A helical minibinder against a nicotinamide-nucleotide amidohydrolase family protein

The starting design was an 86-residue minibinder that laid two helices against its target, a nicotinamide-nucleotide amidohydrolase family protein from Actinomycetota. Every structure and binding effect described here came from computation, and none was measured.

The target sequence: MQTAPELINALKQRGETVSTVESLTGGLLCASLTDVAGSSAVVRGGVVAYTIDAKRDVVAVDPALLREHGAVSAQVAVALADRILAIFGSTWALSTTGVAGPATQEGKPVGTVFVGVSGPYSEVLELHLEGDRYDIRQQTCQAAMELLLRALEYEREAVSLE

The starting binder: GKELNLEKSEDGSSVKVSSEDMTAVKDADGNFTFTVNSPSDDKKEMIREFREFLSESSREMARQGLSELGRELHADMSREFKEYLQ

Structure prediction before any mutation:
């Protein structure tokens, strides 16, 4: 089964929702999720916070984090996910930020990517991806969906104590 | 929710996460200790407090760049809390 349908089905079964906030992936993550028929039951929406100004002004990421760590960082990936979780009121939030190339960004090489998940369980991945701009963006979307699938499994195992 | 505190060693080999309700410690040798600071006979309240502690702990570990250790701590806390309720 492809990852997006599997994730949508898992969220449907749990009665849970997801929102996205994307930088380098430019909306591809949200589009991948909404490609699945019936995804409106679980996808609350997404924001593309492509520039540093948009992260500060639209998503309201703390400017101090942006100044200290840069936009391509674990700290900003977490902040993005936390903010979008609150904005949409979803159960889960996924964030992507990184360097798709061909130019480097903030002194970080092409392929440096952070993917965050926030919700009942939170995690951030640092990835070092290979390939061209298209490859890096696609791999990031795949990694984000896989991260949430794992988060669902961790949460199910941890708190089934009713 | 309740205020969460995270203390970590400078080399990242040990971590303590605490709130007024619960404390979890993983030392440099990998030994894990979990303490319920404010026990209650209300099982539903205890589960709710644990879920909040678990969620806030994982978020703070992610913010600190400690997601791998945070994943381990999440599993350890879950196991110990299930035993505590039995």
């Amino acid at each position: 089964m492809q990852t997006a349908p599997e994730l949508i089905n898992a969220l449907k079964q749990r009665g849970e929702t997801v929102s996205t906030v994307e930088s380098l992936t430019g909306g591809l993550l949200c589009a991948s999720l909404t490609d699945v028929a019936g995804s409106s039951a679980v996808v609350r929406g997404g924001v593309v916070a492509y520039t540093i100004d948009a992260k500060r002004d639209v998503v309201a990421v703390d400017p101090a984090l942006l100044r200290e760590h840069g936009a391509v960082s674990a700290q900003v990936a977490v902040a993005l996910a936390d903010r979008i979780l609150a904005i949409f009121g979803s159960t889960w939030a996924l964030s992507t930020t990184g360097v798709a190339g061909p130019a480097t960004q903030e002194g970080k090489p092409v392929g440096t990517v952070f993917v965050g998940v926030s919700g009942p369980y939170s995690e951030v991945l640092e990835l070092h991806l290979e390939g061209d701009r298209y490859d890096i963006r696609q791999q990031t979307c795949q990694a984000a969906m896989e991260l949430l699938l794992r988060a669902l499994e961790y949460e199910r195992e941890a708190v089934s104590l009713e | 929710g309740k205020e969460l505190n995270l203390e970590k060693s400078e080399d990242g080999s040990s971590v303590k996460v605490s709130s007024e309700d619960m404390t979890a410690v993983k030392d440099a040798d990998g030994n894990f200790t979990f303490t319920v600071n404010s026990p209650s006979d209300d099982k539903k309240e205890m589960i709710r407090e644990f879920r909040e502690f678990l969620s806030e702990s994982s978020r703070e570990m992610a913010r600190q760049g400690l997601s791998e250790l945070g994943r381990e701590l999440h599993a350890d806390m879950s196991r110990e809390f299930k035993e505590y309720l039995q």

The binder's first helix ran along a target loop, where Ser55 and Ser58 hydrogen-bonded to the backbone of the target's Gly119 and Ser122. On the second helix, Ser67 bonded to the backbone of the target's Val124, and Arg71 formed a salt bridge with its Glu123. Farther along, the binder's Phe81, Lys82 and Leu85 gathered around Leu161, on the target's last helix. Each round was compared with the best design up to that point, the working design.

Round 1. The mutation S55T, in the first helix, was predicted to come out ahead of the starting design, and it was kept. Serine had rested against the target's Pro120 and hydrogen-bonded to the backbone of Gly119. Threonine stayed against the proline and moved its bond to that residue's backbone, while the binder's Arg59 slipped off the target's Ser122. Threonine keeps the hydroxyl and adds a methyl group, which probably gave a snugger fit beside the proline ring.

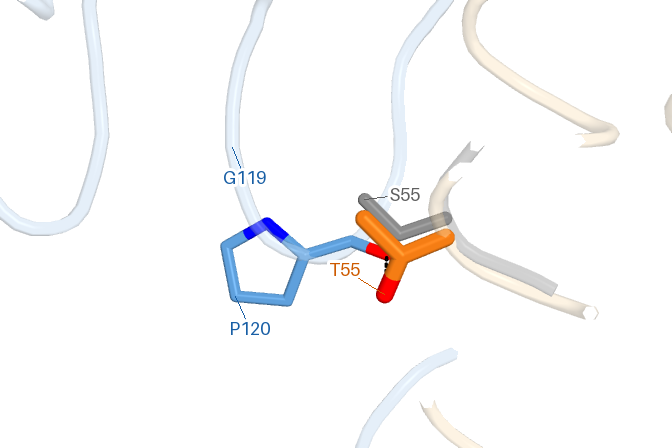
S55T beside the target's Gly119 and Pro120, with the old side chain in gray, the new one in orange and target residues in blue. Throughout, dashed lines are the polar contacts of just the one model drawn; the text goes by what most predictions agree on, which may be fewer bonds.

Round 2. R63H, also in the first helix, gave a variant modelled as about equally effective, so the working design stayed as it was. Arginine had formed a salt bridge with the target's Asp82. Histidine hydrogen-bonded to the same aspartate and leaned on the target's Val78, apparently a fair trade for the charge pair.

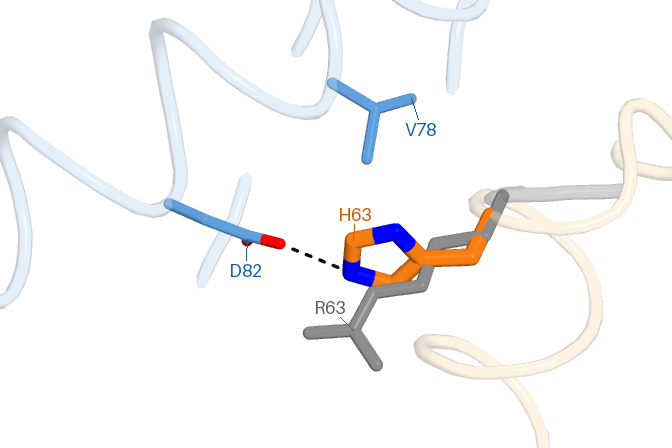
R63H with the target's Val78 and Asp82.

Round 3. For T55H, R71L and K82R together, binding was expected to fall steeply, and the set was dropped. No reliable placement of the binder emerged. The mutations had replaced the threonine on the target's Pro120, the arginine paired with its Glu123 and the lysine against its Leu161. A bulky histidine by the loop and a missing charge were both plausible causes, but this round could not separate them.

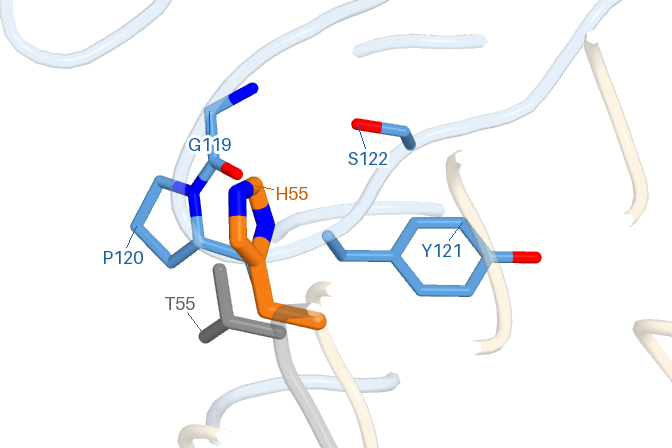
T55H beside the target loop from Gly119 to Ser122.

Round 4. S67Q, in the second helix, landed far behind the working design in the prediction. Like serine, glutamine hydrogen-bonded to the backbone of the target's Val124, and it added packing against Glu123 and Val124. The contacts alone did not explain the loss. Perhaps a short side chain could reach this strand with the helix seated close, whereas a long, flexible one fitted awkwardly.

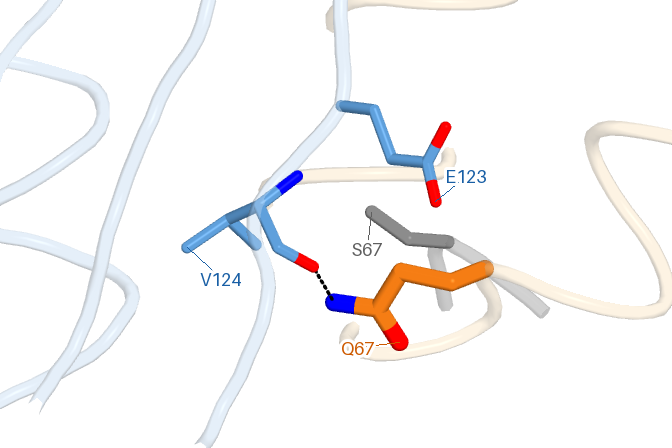
S67Q with the target's Glu123 and Val124.

Round 5. The S67P variant was a far weaker predicted binder and could not be placed on the target with confidence. Proline has neither a hydroxyl nor a backbone NH, so it had no donor to offer the target's Val124, and its ring can distort a helix. Taken with the glutamine result, this suggested that the position needed both small size and a hydrogen bond.

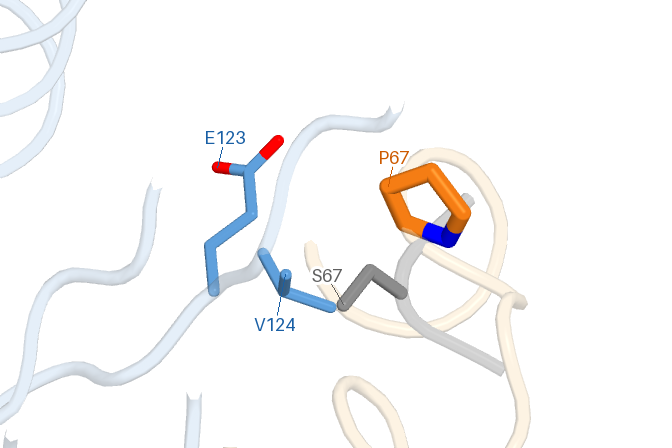
S67P with the target's Glu123 and Val124.

Round 6. With A62H, in the first helix, the model expected binding to drop sharply. Alanine had nestled against the target's Ser122 and Glu123, but with histidine there was no trustworthy arrangement of the complex. The likely reading was that a space suited to a methyl group could not hold a ring.

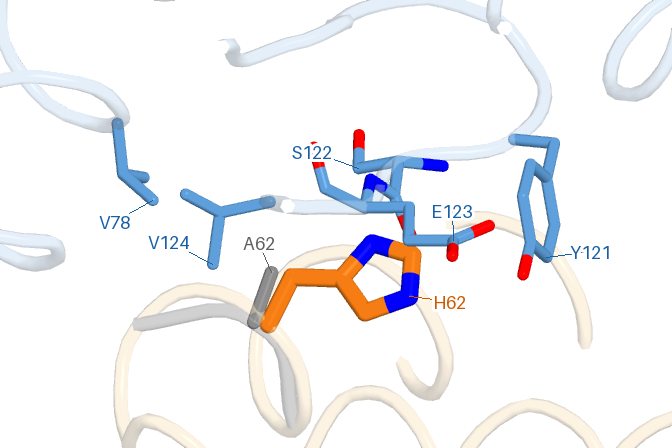
A62H laid onto the earlier design's pose, among the target's Val78 and Tyr121 through Val124.

Round 7. S78V, in the second helix, came out ahead in the prediction and joined the working design. Serine had only grazed the target's Leu161, and valine only grazed its Glu157, so the contacts offered little explanation. A nonpolar side chain may simply have suited the surface of the target's last helix better than a hydroxyl did.

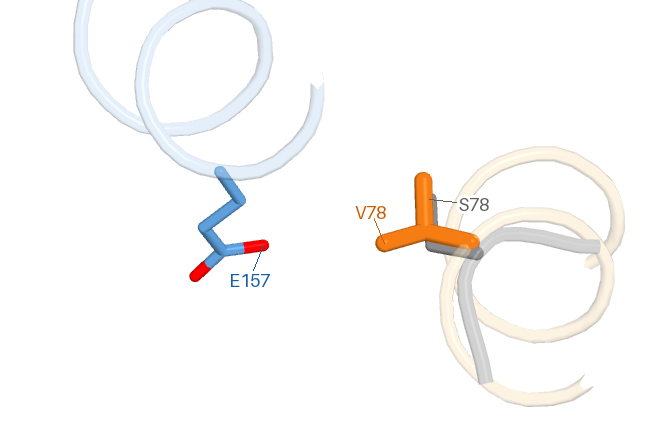
S78V near the target's Glu157.

Round 8. L54W, R59N and A62K, all in the first helix, made a much weaker binder by prediction, and none was retained. The variant found no dependable position on the target. The binder's Leu54 had just brushed the target's Ala158, and Arg59 had only glancing contacts, including one with the target's Asp82, while Ala62 had sat against Glu123. Crowding by lysine would agree with round 6, although the large tryptophan or the asparagine could also have contributed.

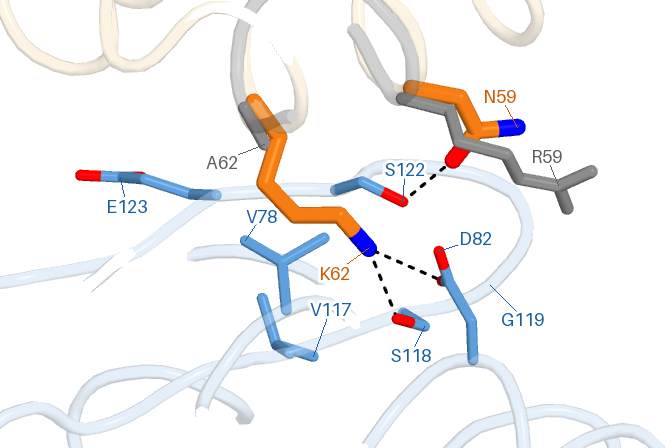
A62K and R59N near the target's Val78, Asp82, Ser122 and Glu123.

Round 9. For R63H, H74Y and A75K together, binding was expected to rise, and all three were carried forward. The binder's His63 gave up the salt bridge with the target's Asp82 and rested on the target's Val78. On the second helix, Tyr74 lay against the target's Tyr121 and Tyr154, as histidine had, and Lys75 reached Tyr154, where alanine had made no lasting contact. Nearby, the binder's Val78 settled onto the target's Glu157 and Ala158, and its Lys82 paired with Glu157.

Since R63H alone had been neutral earlier, the gain probably came from the second helix, where a larger ring and lysine's long carbon chain could cover more aromatic surface. Neither mutation was tested alone, so neither could claim the credit.

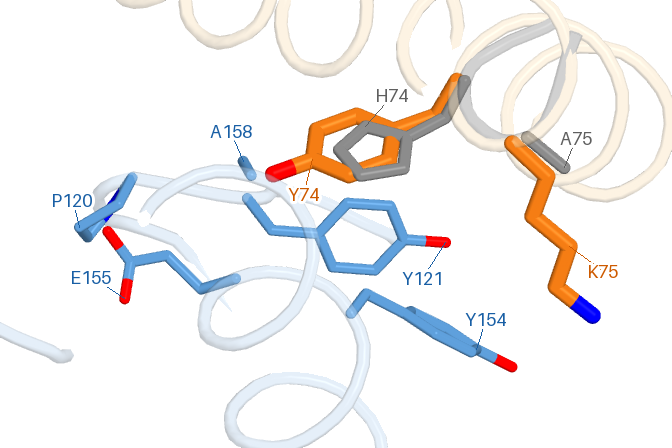
H74Y and A75K with the target's Tyr121, Tyr154 and Ala158.

Round 10. F50Y, in the first helix, was computed to finish level with the working design and was not adopted. Tyrosine kept phenylalanine's contact with the target's Leu161, and it also touched Ala158 and hydrogen-bonded to its backbone. The binder's Tyr74 gained contact with Ala158 and its Lys82 bonded to the backbone of Glu157, while its Ile47 lost the target's Glu162. The new hydrogen bonds may have done little more than replace bonds to water.

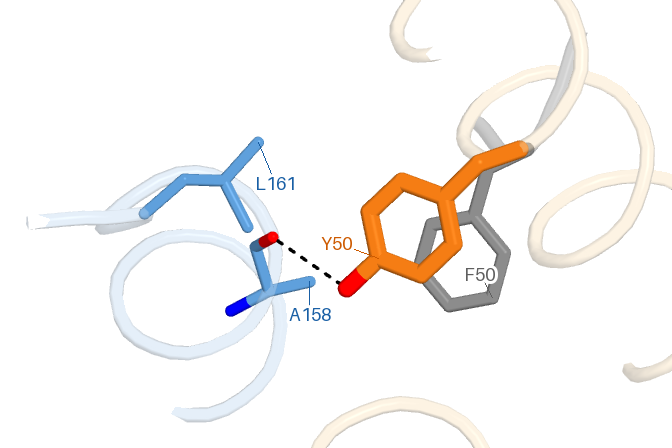
F50Y with the target's Ala158 and Leu161.

Round 11. As a variant of the working design, R51L was predicted to bind about as well, and it was set aside. This first-helix arginine had lain against the target's Val159 and formed a salt bridge with Glu162. Leucine instead packed against Ala158 and Glu162, and the bridge from the binder's Lys82 to the target's Glu157 also disappeared. These charge pairs near the end of the target chain seemed replaceable, perhaps because water weakened them.

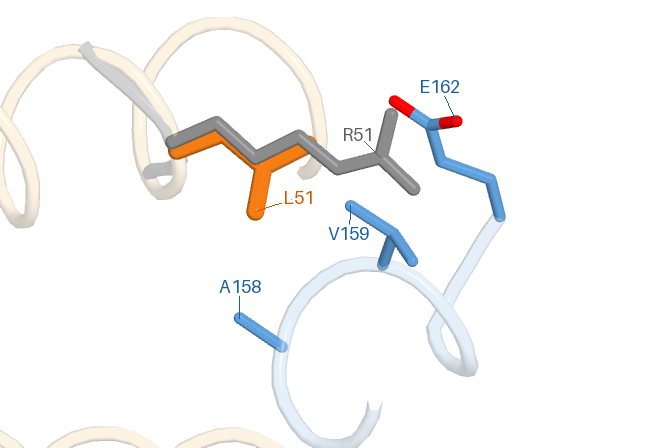
R51L with the target's Ala158, Val159 and Glu162.

Round 12. With H63S, Y74R and F81A, the model expected binding to fall, and the working design stood. Each new residue kept its predecessor's partners: Ser63 the target's Val78, Arg74 its Tyr121 and Tyr154, and Ala81 its Leu161. Arg74 even added a bond to the backbone of Tyr154. Elsewhere, some packing was gained, but the binder's Phe50, Lys75 and Val78 lost the target's Leu161, Tyr154 and Glu157, respectively. Removing three rings plausibly thinned the interface, though no single mutation could be blamed.

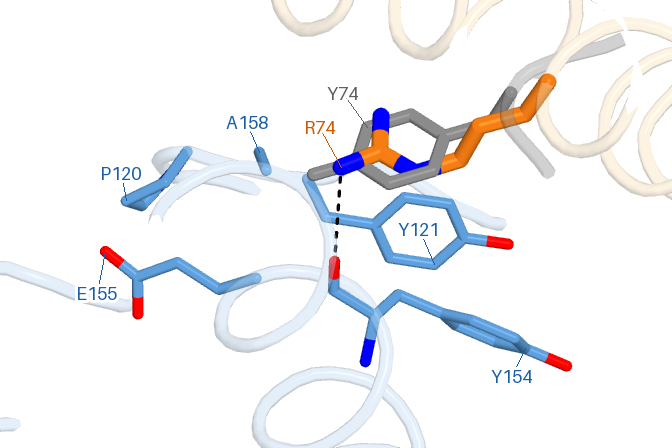
Y74R with the target's Tyr121, Tyr154 and Ala158.

Round 13. K75D fell behind the working design in the prediction. Lysine had lain along the target's Tyr154, which the shorter aspartate hardly reached. The binder's Val78 also lost the target's Ala158, although Arg71 gained packing on Glu123. Aspartate probably suffered both from its short reach and from bringing negative charge toward a helix rich in glutamate.

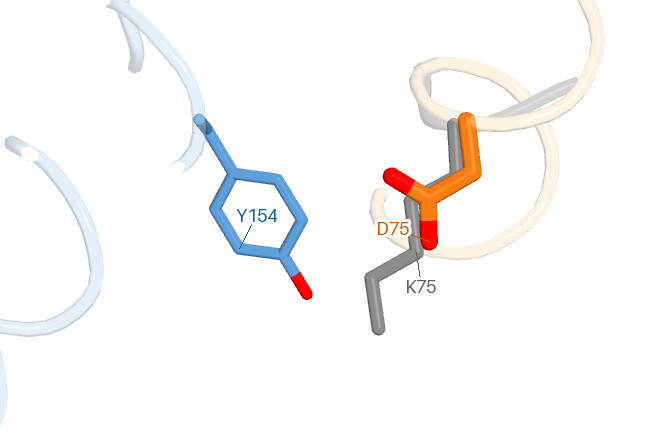
K75D beside the target's Tyr154.

Round 14. R71Y produced a far weaker binder in the model. Tyrosine still touched the target's Tyr154, but the salt bridge with Glu123 was gone, and the binder's Lys75 and Val78 came away from Tyr154 and Ala158. Unlike the charge pairs given up in rounds 2 and 11, this one appeared to anchor the helix. That reading also fitted round 3, which had included an uncharged leucine here.

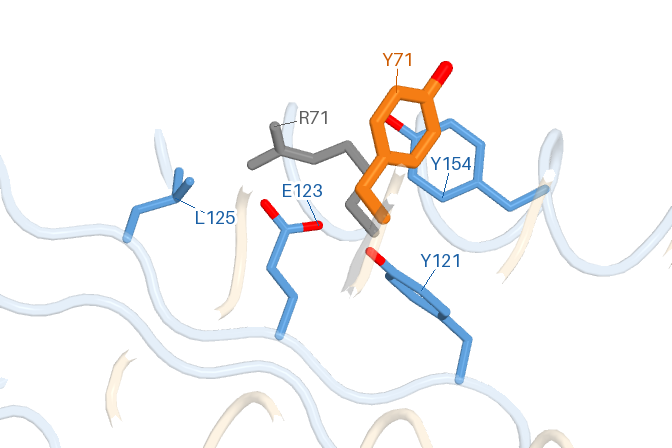
R71Y among the target's Tyr121, Glu123, Leu125 and Tyr154.

Round 15. For S58D, in the first helix, predicted binding fell a long way. Aspartate kept serine's packing on the target's Tyr121 and Ser122, along with a bond to the Ser122 backbone. The binder's Tyr74 gained a bond to the backbone of the target's Tyr154, and its Lys82 lost the bridge to Glu157. Those shifts hardly accounted for so large a drop. More likely, pressing a carboxylate against the loop stripped it of water without supplying a positive partner.

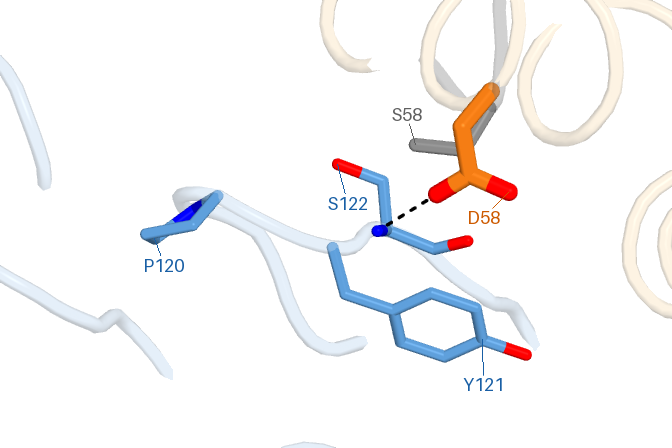
S58D with the target's Pro120, Tyr121 and Ser122.

Round 16. A62Q was predicted to trail the working design and was not kept. Glutamine retained alanine's contacts with the target's Ser122 and Glu123, reached the target's Val78 and bonded to the backbone of Glu123. However, the binder's Ser67 lost its packing on Glu123. As with histidine and perhaps lysine, the extra bulk seemed to disturb a close fit, though flexible glutamine cost less than the ring had.

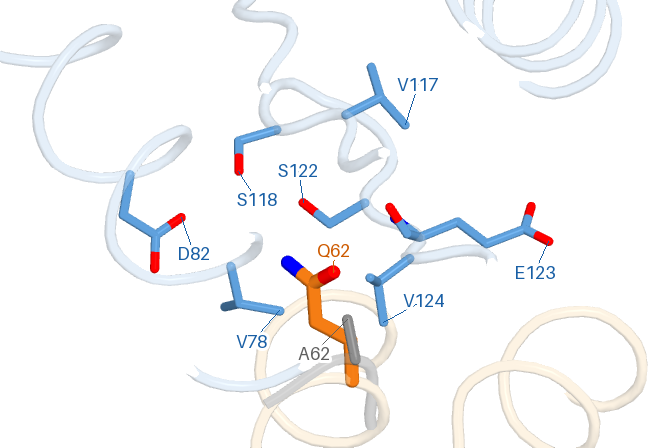
A62Q among the target's Val78, Asp82, Ser122, Glu123 and Val124.

The best design overall was the one from round 9, carrying S55T, R63H, H74Y, A75K and S78V. It was predicted to bind far better than the start, with a confidently modelled interface.

Its sequence: GKELNLEKSEDGSSVKVSSEDMTAVKDADGNFTFTVNSPSDDKKEMIREFREFLTESSREMAHQGLSELGRELYKDMVREFKEYLQ

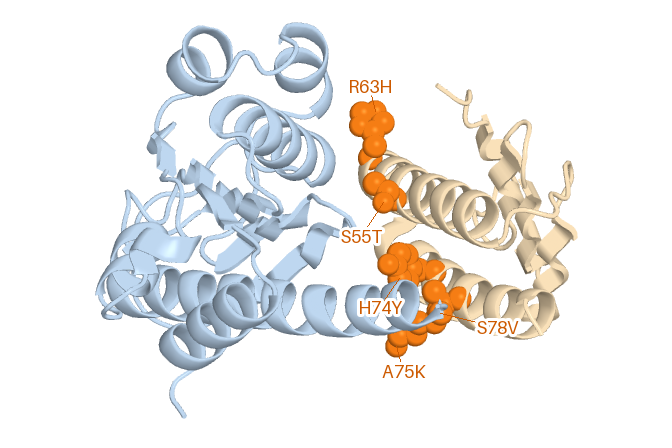
The whole final complex, with the target in pale blue, the binder in pale orange and side chains that differ from the start as orange spheres.

So what did this target want? Along its loop and strand from Pro120 to Val124, the predictions favored small, uncharged binder residues: threonine at 55, serine at 58 and 67 to bond with the backbone, and alanine at 62. They also favored arginine at 71, opposite the target's Glu123. Against the target's Tyr121 and last helix, they favored tyrosine at 74 together with lysine at 75, and valine at 78, with the binder's Phe50 and Phe81 covering Leu161. Binder positions 50, 51 and 63 each tolerated an alternative.

The changes to avoid, by these predictions, were bulk at 62, a long side chain or proline at 67, aspartate at 58 or 75, and loss of the arginine at 71. Where the binder already sat close, added contacts did not make up for an apparently poorer fit.